The starting design is an antibody Fv, heavy chain (HC) plus light chain (LC), modelled against GTP cyclohydrolase from Actinomycetes, possibly just one domain of it. Each effect below rests on an interface score that a structure prediction model computes, as do the structures; nothing here is measured, and whether any of these designs really binds is unknown.

Target: MFLLLLHYDDGVLGELDALIPEHYAYVDRHMEAGTFLLTARRDPRVGGVILADGTDRARIEEITAEDPFLRTGRVRYEIIAIEPTRSALAGITV
Starting design: VH: EVQLVESGGGLVQPGGSLRLSCAASGFTVSTNWIHWVRQAPGKGLEWVASILRGLDYTSYADSVKGRFTISADTSKNTAYLQMNSLRAEDTAVYYCARAPTVIDADDPSFFGPLYWGQGTLVTVSS VL: DIQMTQSPSSLSASVGDRVTITCRASQSNSLYVAWYQQKPGKAPKLLIYSDSNLASGVPSRFSGSRSGTDFTLTISSLQPEDFATYYCQQTSGSLTFGQGTKVEIK

Predicted complex (target, then binder):
């Protein structure tokens, strides 16, 4: 399982807002595939968070490279491998 | 280790064509930004084209639109610049450069070309 | 698009001198600048990223700073290997380079 952190450059939010429909379409495709389990906006809005299922880091990197937000050149992903230990959410294998 | 190696430069007549290659190692071309940047003799750096293969996104400088095509072959981990209808003003050293889309240990917050190849010379002359 | 205006276009200096190169962005909404060193016949080498961070293996005599739309590369004590051309670069949207600054031996 992977925790994906999106990092936004300062002053990019206007460009991101224009891309939100394409970004949500991207997110929805991977949620329907069962890869993305949860997405969230950070508060303050300096980035985003995606909880992704899987064990193949190279496959997760390919999936992150599909994000329309990357077209700005001002968004980057951080990919953190995690092993769930407890969950109150359905659908998380512990 | 990240490396980019350009090839395919040479002497070509005006109106001719060349294909430049950028062979990558230490990273996957399909998940990184690849840029072509050129430098005419005695001049500064000029951006030419960019590709993010995973997003199926390409962009070009106005000076090369319609004449140049950037592409990538994931099976060979190689990016290409197809240059058609070449002109004398296209004479330059052509560099490929990588900009990451994923934070890594070397540059956790960098938003630009981090690694450059050594360049390949294109000369457009009669 | 953002223009990067770099000054001076060239300078002459001696070993041990403090050298300052300035780059001005045409707009304030693009705040990250990288600095590159290029020696004759060589590819550009990254020195500074995100305005002020040293790239791996770059000596501490190099520093970067910003004030509004003005970005500065400083070499605190010039060494013989520092005679080169320096470029600023901005990465918001399309790639944009300054015109370059040639640092020569006095």
């Amino acid at each position: 399982m992977f925790l994906l952190l999106l990092h936004y450059d300062d002053g990019v939010l206007g460009e991101l807002d224009a891309l939100i429909p394409e970004h949500y379409a991207y997110v929805d495709r991977h949620m329907e595939a069962g890869t993305f389990l949860l997405t969230a906006r950070r508060d303050p809005r300096v980035g985003g968070v995606i909880l992704a299922d899987g064990t193949d880091r190279a496959r997760i990197e390919e999936i992150t490279a599909e994000d329309p937000f990357l077209r700005t050149g001002r968004v980057r992903y951080e990919i953190i491998a995690i092993e769930p230990t407890r969950s109150a959410l359905a659908g998380i294998t512990v | 280790e990240v490396q980019l190696v350009e090839s395919g430069g040479g002497l070509v007549q005006p109106g001719g064509s060349l294909r430049l290659s950028c062979a990558a190692s230490g990273f996957t071309v399909s998940t990184n930004w690849i840029h072509w940047v050129r430098q005419a003799p005695g001049k500064g750096l000029e951006w030419v084209a960019s590709i993010l293969r995973g997003l199926d996104y390409t962009s070009y400088a106005d000076s090369v639109k319609g004449r140049f095509t950037i592409s990538a072959d994931t099976s060979k981990n190689t990016a290409y610049l197809q240059m058609n209808s070449l002109r004398a003003e296209d004479t330059a050293v052509y560099y490929c450069a990588r900009a990451p889309t994923v934070i890594d240990a070397d540059d956790p917050s960098f938003f630009g070309p981090l690694y450059w190849g050594q360049g390949t010379l294109v000369t457009v002359s009669s | 698009d953002i223009q990067m205006t770099q000054s001076p276009s060239s300078l002459s200096a001696s070993v041990g001198d403090r050298v300052t190169i300035t780059c001005r962005a045409s707009q304030s909404n693009s705040l990250y600048v990288a600095w590159y060193q290029q020696k004759p016949g060589k590819a550009p080498k990254l020195l500074i990223y995100s305005d002020s961070n040293l790239a791996s293996g770059v000596p501490s005599r190099f520093s970067g700073s910003r004030s509004g739309t003005d970005f500065t590369l400083t070499i605190s004590s010039l060494q013989p290997e520092d005679f080169a051309t320096y470029y600023c670069q901005q990465t918001s949207g399309s790639l944009t380079f300054g015109q370059g600054t040639k640092v020569e031996i006095k």

Numbering simply counts along each chain as shown, so it isn't Kabat. HC does most of the work. Its CDR-H3 lies along the target strand R76 to I79: T101 and I103 pair backbone to backbone with target Y77, V102 and F110 each give a backbone hydrogen bond to R76, V102 rests on I79, I103 on H7 and R76, and F111 covers R74 to R76. CDR-H1 and CDR-H2 sit over the helical side, with T31 on target E62 and A65, W33 and Y57 on R71, L52 on L70, and L55 on P68 and R71. LC adds only Y32 against target D9 and S92 against R74. I'll call the best design so far "the incumbent"; each mutant is built from it and compared with it.

The first mutant carries HC P100T and HC F111K, both in CDR-H3. With these two replacements in place, binding to the target is predicted to be far weaker than for the incumbent, so the starting design stays. P100 only grazes target R76, while F111 lies across R74, V75 and R76. The mutant has no reliable predicted placement, so its new contacts can't be read. A likely factor is charge: K111 would put a positive side chain where the target already has two arginines.

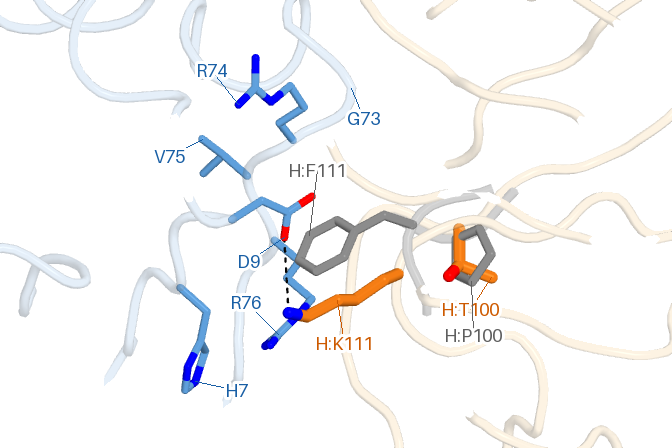
HC F111K and P100T near target R74, V75 and R76, with the old side chains in gray, the new ones in orange and the target's residues in blue. Each close-up shows one of several predicted models, with close polar atoms joined by dashes; the text goes by what most predictions agree on, which may be fewer bonds.

Next come HC I103E and HC D104I, neighbors in CDR-H3. Scoring this pair suggests much poorer binding to the target, and the incumbent stays. I103 rests on target H7 and R76. E103 keeps the backbone pairing with Y77 and the contact with R76 but loses H7. I104 makes no lasting contact, and D104 made little. My inference is that a charged side chain gives up greasy contact here, and that sitting near R76 doesn't repay it.

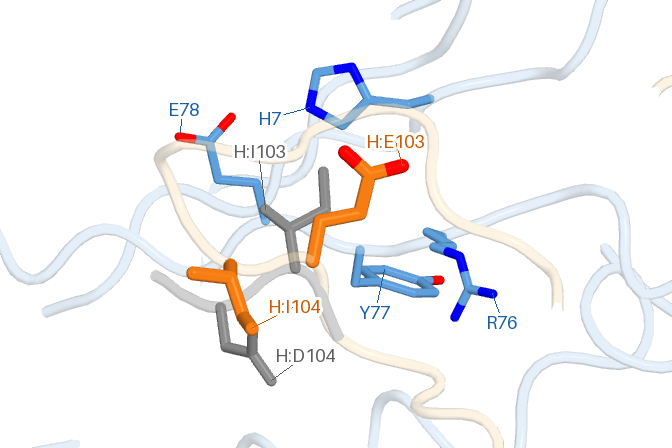
HC I103E and D104I beside target H7, R76, Y77 and E78.

Another mutant combines HC T31L in CDR-H1 with LC N29Y in CDR-L1 and LC S92N in CDR-L3. If these go ahead, the incumbent is predicted to remain the better binder of the target, by a plain margin. L31 leans on target E61 and E62 but drops A65. Y29 and N92 hold nothing steadily, so S92's contact with R74 is gone. HC W33 does gain a side-chain hydrogen bond to the backbone of L70, and HC L55 reaches D67. The losses probably outweigh those gains, but the three replacements can't be separated.

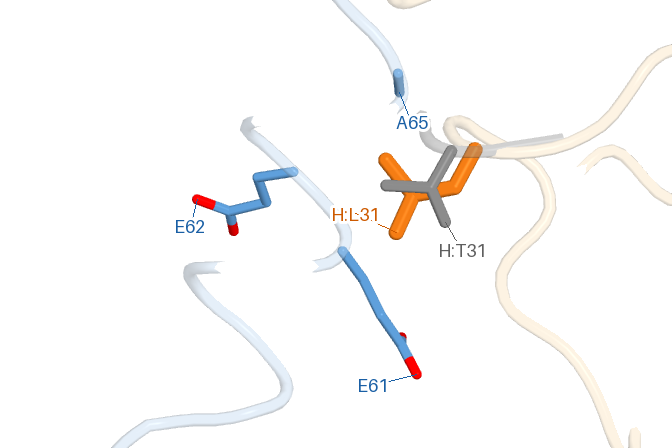
HC T31L against target E61, E62 and A65.

Then HC L55Q in CDR-H2 is paired with HC F110D in CDR-H3. With both in place, binding to the target is predicted to be stronger than for the incumbent, so this mutant takes over and both replacements carry forward. L55 lay on target P68 and R71. Q55 uses its side chain to hydrogen bond the backbone of A65 and D67, bonds R71 too, and rests on E66. Meanwhile D110 loses F110's backbone hydrogen bond to R76 and only grazes that residue. A polar side chain plausibly suits this spot because it can satisfy polar groups that leucine cannot, though the pair was tested together.

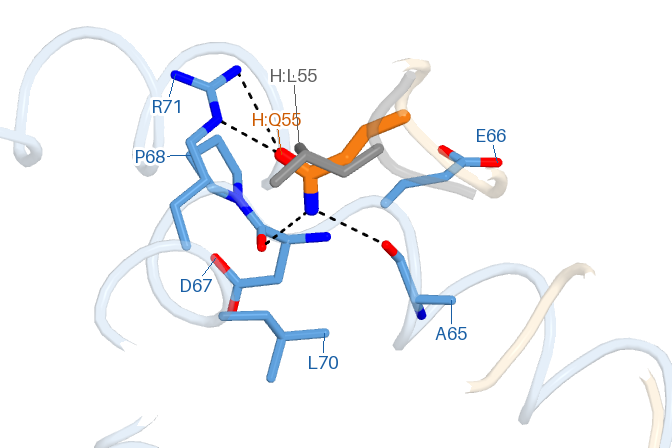
HC L55Q over target A65, E66, D67, P68 and R71.

On that new incumbent, the next mutant makes HC L52F and HC Q55A in CDR-H2, plus HC F111Y in CDR-H3. Scoring it suggests far poorer binding to the target, and the incumbent stays. L52 sits on target L70, Q55 holds the hydrogen bonds just described, and F111 now touches H7, D9 and R76. There's no dependable placement for the mutant, so no replacement can be singled out. Still, alanine certainly can't make glutamine's side-chain hydrogen bonds.

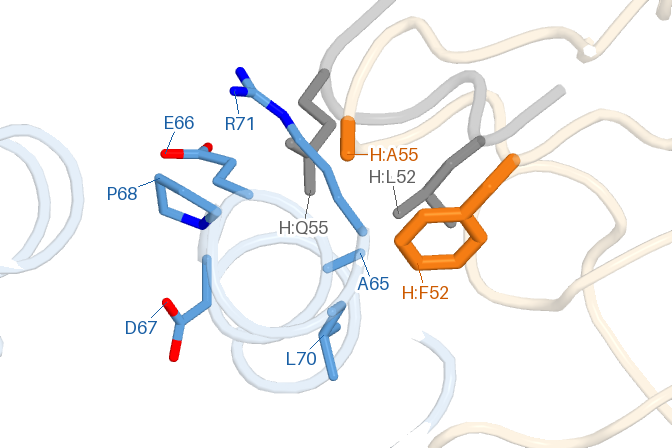
HC Q55A and L52F around target A65, E66, D67, L70 and R71.

Over on the light chain, one mutant has L31R in CDR-L1 and G93S in CDR-L3. If it goes ahead, the incumbent is expected to stay the better binder of the target, by a plain margin. L31 did little beyond grazing target R74. R31 forms a salt bridge with E15, though it also lies on R74, a like charge. G93 had paired backbone to backbone with T72; S93 swaps that for a side-chain hydrogen bond to the backbone of R71. LC S92 lets go of R74, while HC W33 bonds the backbone of L70. These mixed contacts don't say which replacement hurts.

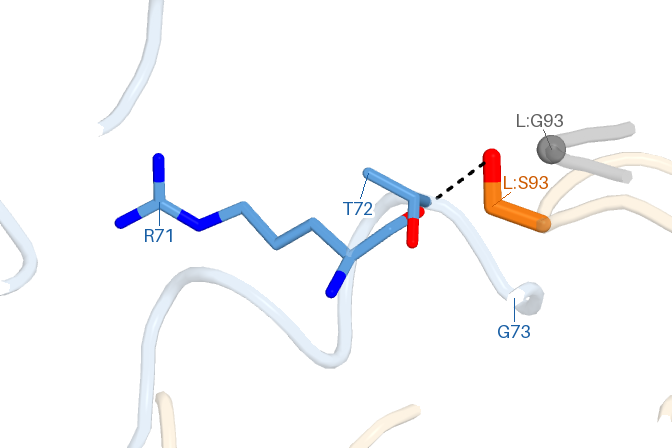
LC G93S beside target R71, T72 and G73.

Back on the heavy chain, the replacements are Y57S in CDR-H2 and P100M in CDR-H3. With them in place, binding to the target is predicted to be far weaker than for the incumbent, which is kept. Y57 lies against target R71, and P100 now gives a backbone hydrogen bond to R76. The mutant's placement is too uncertain to read. Serine is much smaller than tyrosine and has no ring to cover R71, which may be part of the problem.

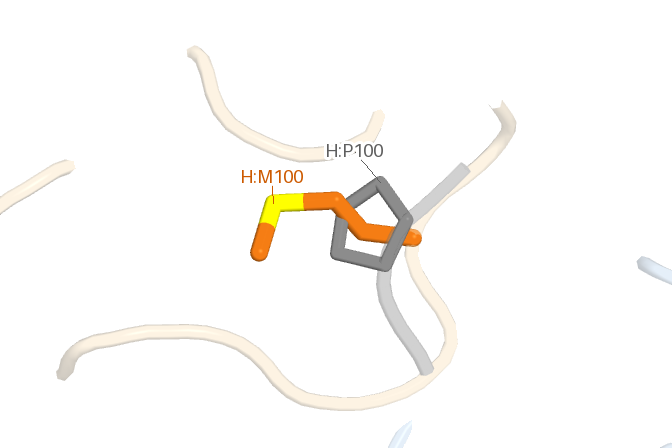
HC P100M, with no target residue close enough to be drawn.

A triple mutant in CDR-H3 follows: HC P100W, V102Y and I103K. Scoring it suggests far poorer binding to the target, so the incumbent holds. V102 fills a spot on target I79, and I103 touches H7, R76 and E78 while pairing with Y77. Again the placement can't be trusted. K103 would bring positive charge close to R76, a plausible cost, but two bulky aromatics arrive at the same time.

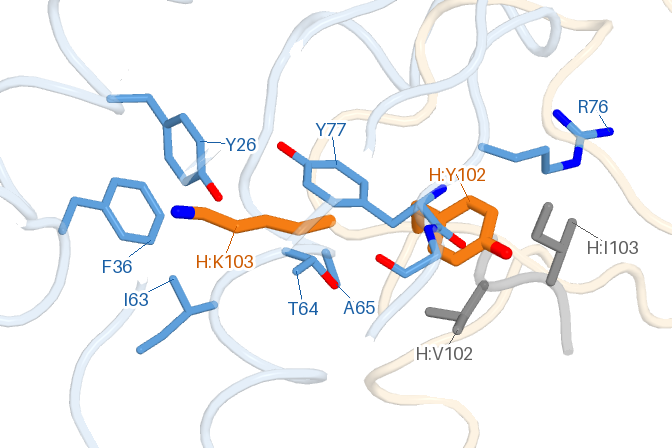
HC V102Y and I103K laid onto the earlier design's pose, near target R76, Y77 and E78.

The next mutant joins HC T31I in CDR-H1, HC G54A in CDR-H2 and LC L31R in CDR-L1. If it goes ahead, the incumbent is predicted to be outperformed as a binder of the target, so all three replacements carry forward. I31 keeps T31's contacts with target E61, E62 and A65. A54 now rests on A65, which G54 only brushed. R31 again bridges to E15 and lies close to R74. HC W33 bonds the backbone of L70 and Q55 adds the backbone of E66, while LC S92 lets go of R74. The opposite charges of R31 and E15 probably help, but nothing isolates them.

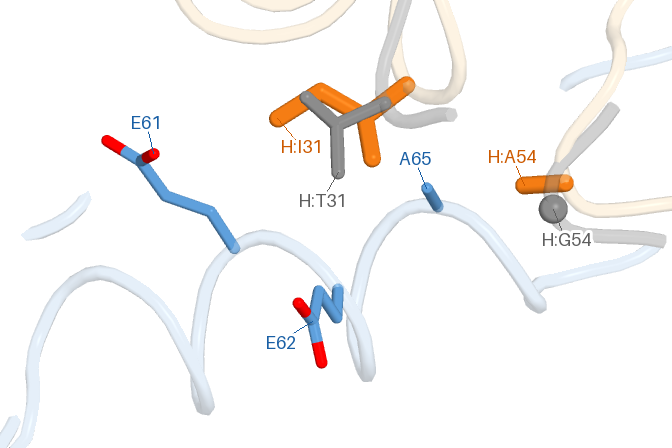
HC T31I and G54A against target E61, E62 and A65.

Now HC V102T in CDR-H3 meets LC S30V in CDR-L1 and LC G93M in CDR-L3. With these in place, binding to the target is predicted to be weaker than for the incumbent, which stays. V102 rests on target Y77 and I79; T102 only skims them. V30 loses S30's backbone hydrogen bond to R74, and R31 loses both E15 and R74. M93 gains contact with R71, T72 and G73. Threonine is more polar than valine, which may suit I79 less, but the light-chain losses are just as plausible a cause.

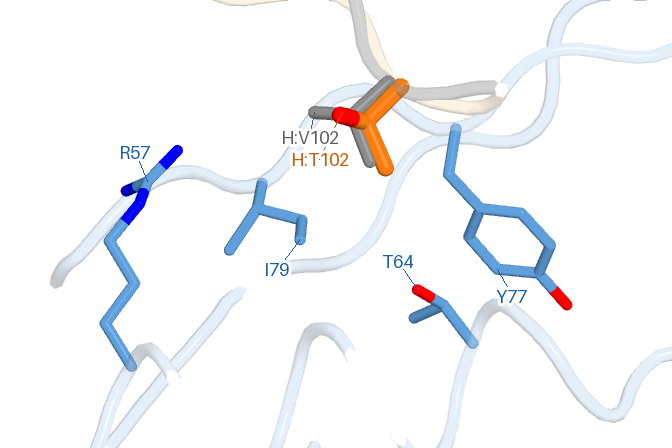
HC V102T near target T64, Y77 and I79.

Another mutant has HC Q55L in CDR-H2, HC G112N in CDR-H3 and LC R31L in CDR-L1. Scoring it suggests far poorer binding to the target, and the incumbent remains. L55 spreads over target E66, D67, P68, L70 and R71 but makes none of Q55's hydrogen bonds. L31 can't bridge to E15. N112 has no steady contact, and G112 had barely any. LC S92 returns to R74, while HC W33 loses its bond to L70. More greasy contact apparently doesn't replace the lost polar and charged ones.

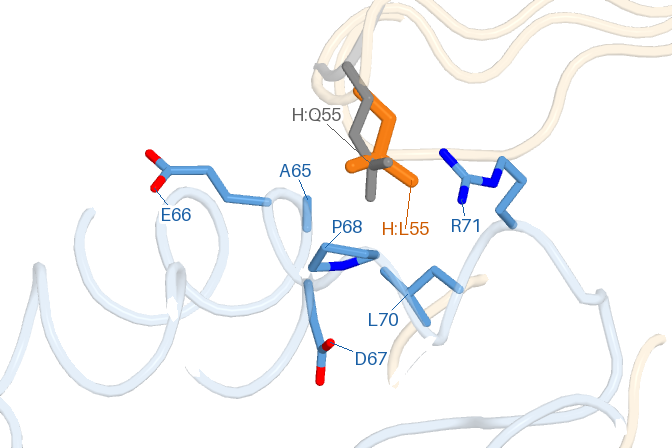
HC Q55L over target E66, D67, P68, L70 and R71.

The following mutant takes HC W33Y in CDR-H1, HC T101G in CDR-H3 and LC S92L in CDR-L3. If it goes ahead, the incumbent is expected to be the better binder of the target by a wide margin. W33 lies on target R71 and bonds the backbone of L70; T101 rests on L70 and pairs with Y77; S92 hardly touches T72 and G73. No trustworthy placement emerges. Glycine has no side chain to cover L70, one likely loss among several possible.

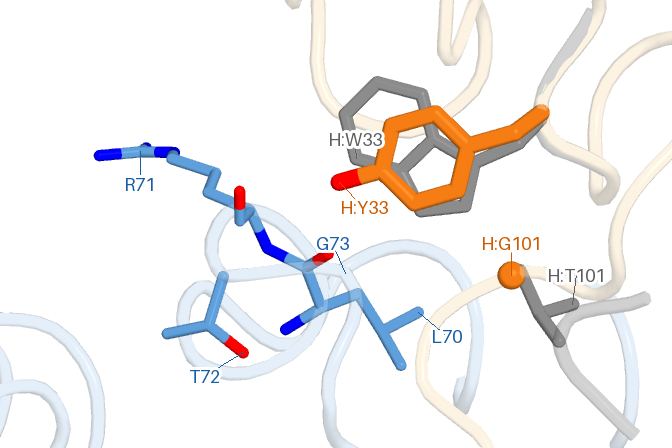
HC W33Y and T101G laid onto the earlier design's pose, near target L70 and R71.

Then come HC R53P in CDR-H2 with HC A105S and G112N in CDR-H3. With these replacements, binding to the target is predicted to be stronger than for the incumbent, so all three carry forward. Neither R53 nor P53 holds the target steadily, and N112 doesn't either. S105 gains a hydrogen bond to target E78, which A105 merely brushed, while V102 lets go of Y77 but keeps I79. The new bond is the one visible gain; the contacts don't show what P53 or N112 contributes.

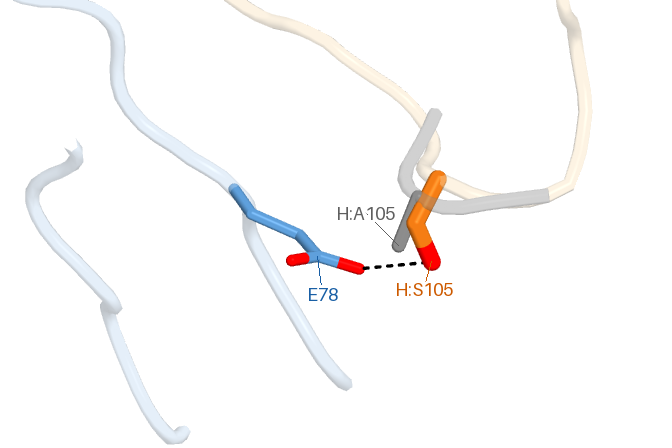
HC A105S beside target E78.

Next are HC Q55S in CDR-H2, HC P100Y in CDR-H3 and LC G93Q in CDR-L3. Scoring this mutant suggests far poorer binding to the target, and the incumbent stays. S55 still touches target E66 but loses every hydrogen bond Q55 made, probably because serine is too short. Y100 grazes R76 much as P100 did. Q93 actually gains, lying on R71 and T72 and pairing with T72's backbone, so the light-chain contacts don't explain the drop.

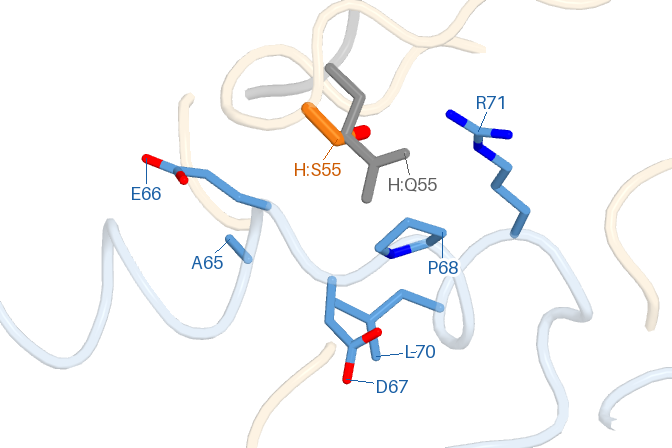
HC Q55S over target A65, E66, D67 and R71.

The next mutant sets HC Q55L in CDR-H2 beside LC R31G in CDR-L1. If it goes ahead, the incumbent is predicted to remain the better binder of the target by a wide margin. L55 covers target E66, L70 and R71 without the hydrogen bonds, and G31 has no charge to offer E15. LC S92 regains R74 and LC R66 bridges to D10, yet HC I31 loses E62, HC W33 loses its bond to L70, and LC S30 loses its bond to R74. Lost polar and charged contacts are the likeliest reason, shared between the two positions.

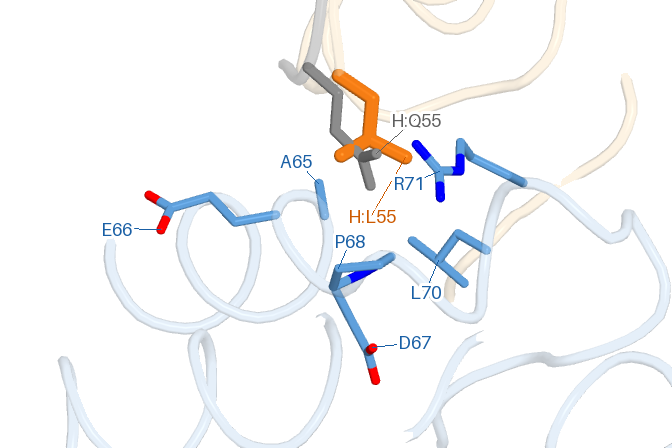
HC Q55L over target E66, L70 and R71.

That was the last mutant. The overall best is the one that brought in R53P, A105S and G112N on HC, on top of L55Q, F110D, T31I and G54A on HC and L31R on LC. It is predicted to bind far better than the starting design, with a confidently modelled interface.

Final design: VH: EVQLVESGGGLVQPGGSLRLSCAASGFTVSINWIHWVRQAPGKGLEWVASILPAQDYTSYADSVKGRFTISADTSKNTAYLQMNSLRAEDTAVYYCARAPTVIDSDDPSDFNPLYWGQGTLVTVSS VL: DIQMTQSPSSLSASVGDRVTITCRASQSNSRYVAWYQQKPGKAPKLLIYSDSNLASGVPSRFSGSRSGTDFTLTISSLQPEDFATYYCQQTSGSLTFGQGTKVEIK

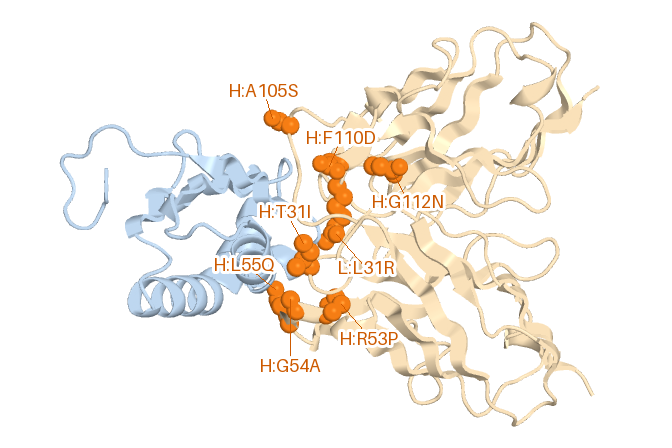
The whole final complex, target in pale blue and binder in pale orange, with side chains that differ from the start as orange spheres.

So what do the predictions favor against this target? At HC 55, a side chain that is polar and long enough to reach the backbone of target A65 to D67 as well as R71: glutamine. Leucine, alanine and serine there all came in mutants that fell far behind, though always with company.

Along the target strand, they favor keeping CDR-H3 greasy and well paired: isoleucine at HC 103, valine at 102, T101 over L70, and an aromatic at 111. Charge at 103, or lysine at 111, appears only in much poorer mutants. P100 is best left alone, since all four substitutes sat in losing combinations. Next door, a small hydroxyl at 105 can reach E78.

Around target L70 and R71, keep W33, L52 and Y57. At HC 31, isoleucine fared better than leucine, in different company. On LC, a positive residue at 31 can answer E15, but it sits near R74 and its one appearance with G93S lost, so treat it as promising, not proven. Leave S30 and G93 as they are: the replacements tried there came only in weaker mutants, even when new contacts formed.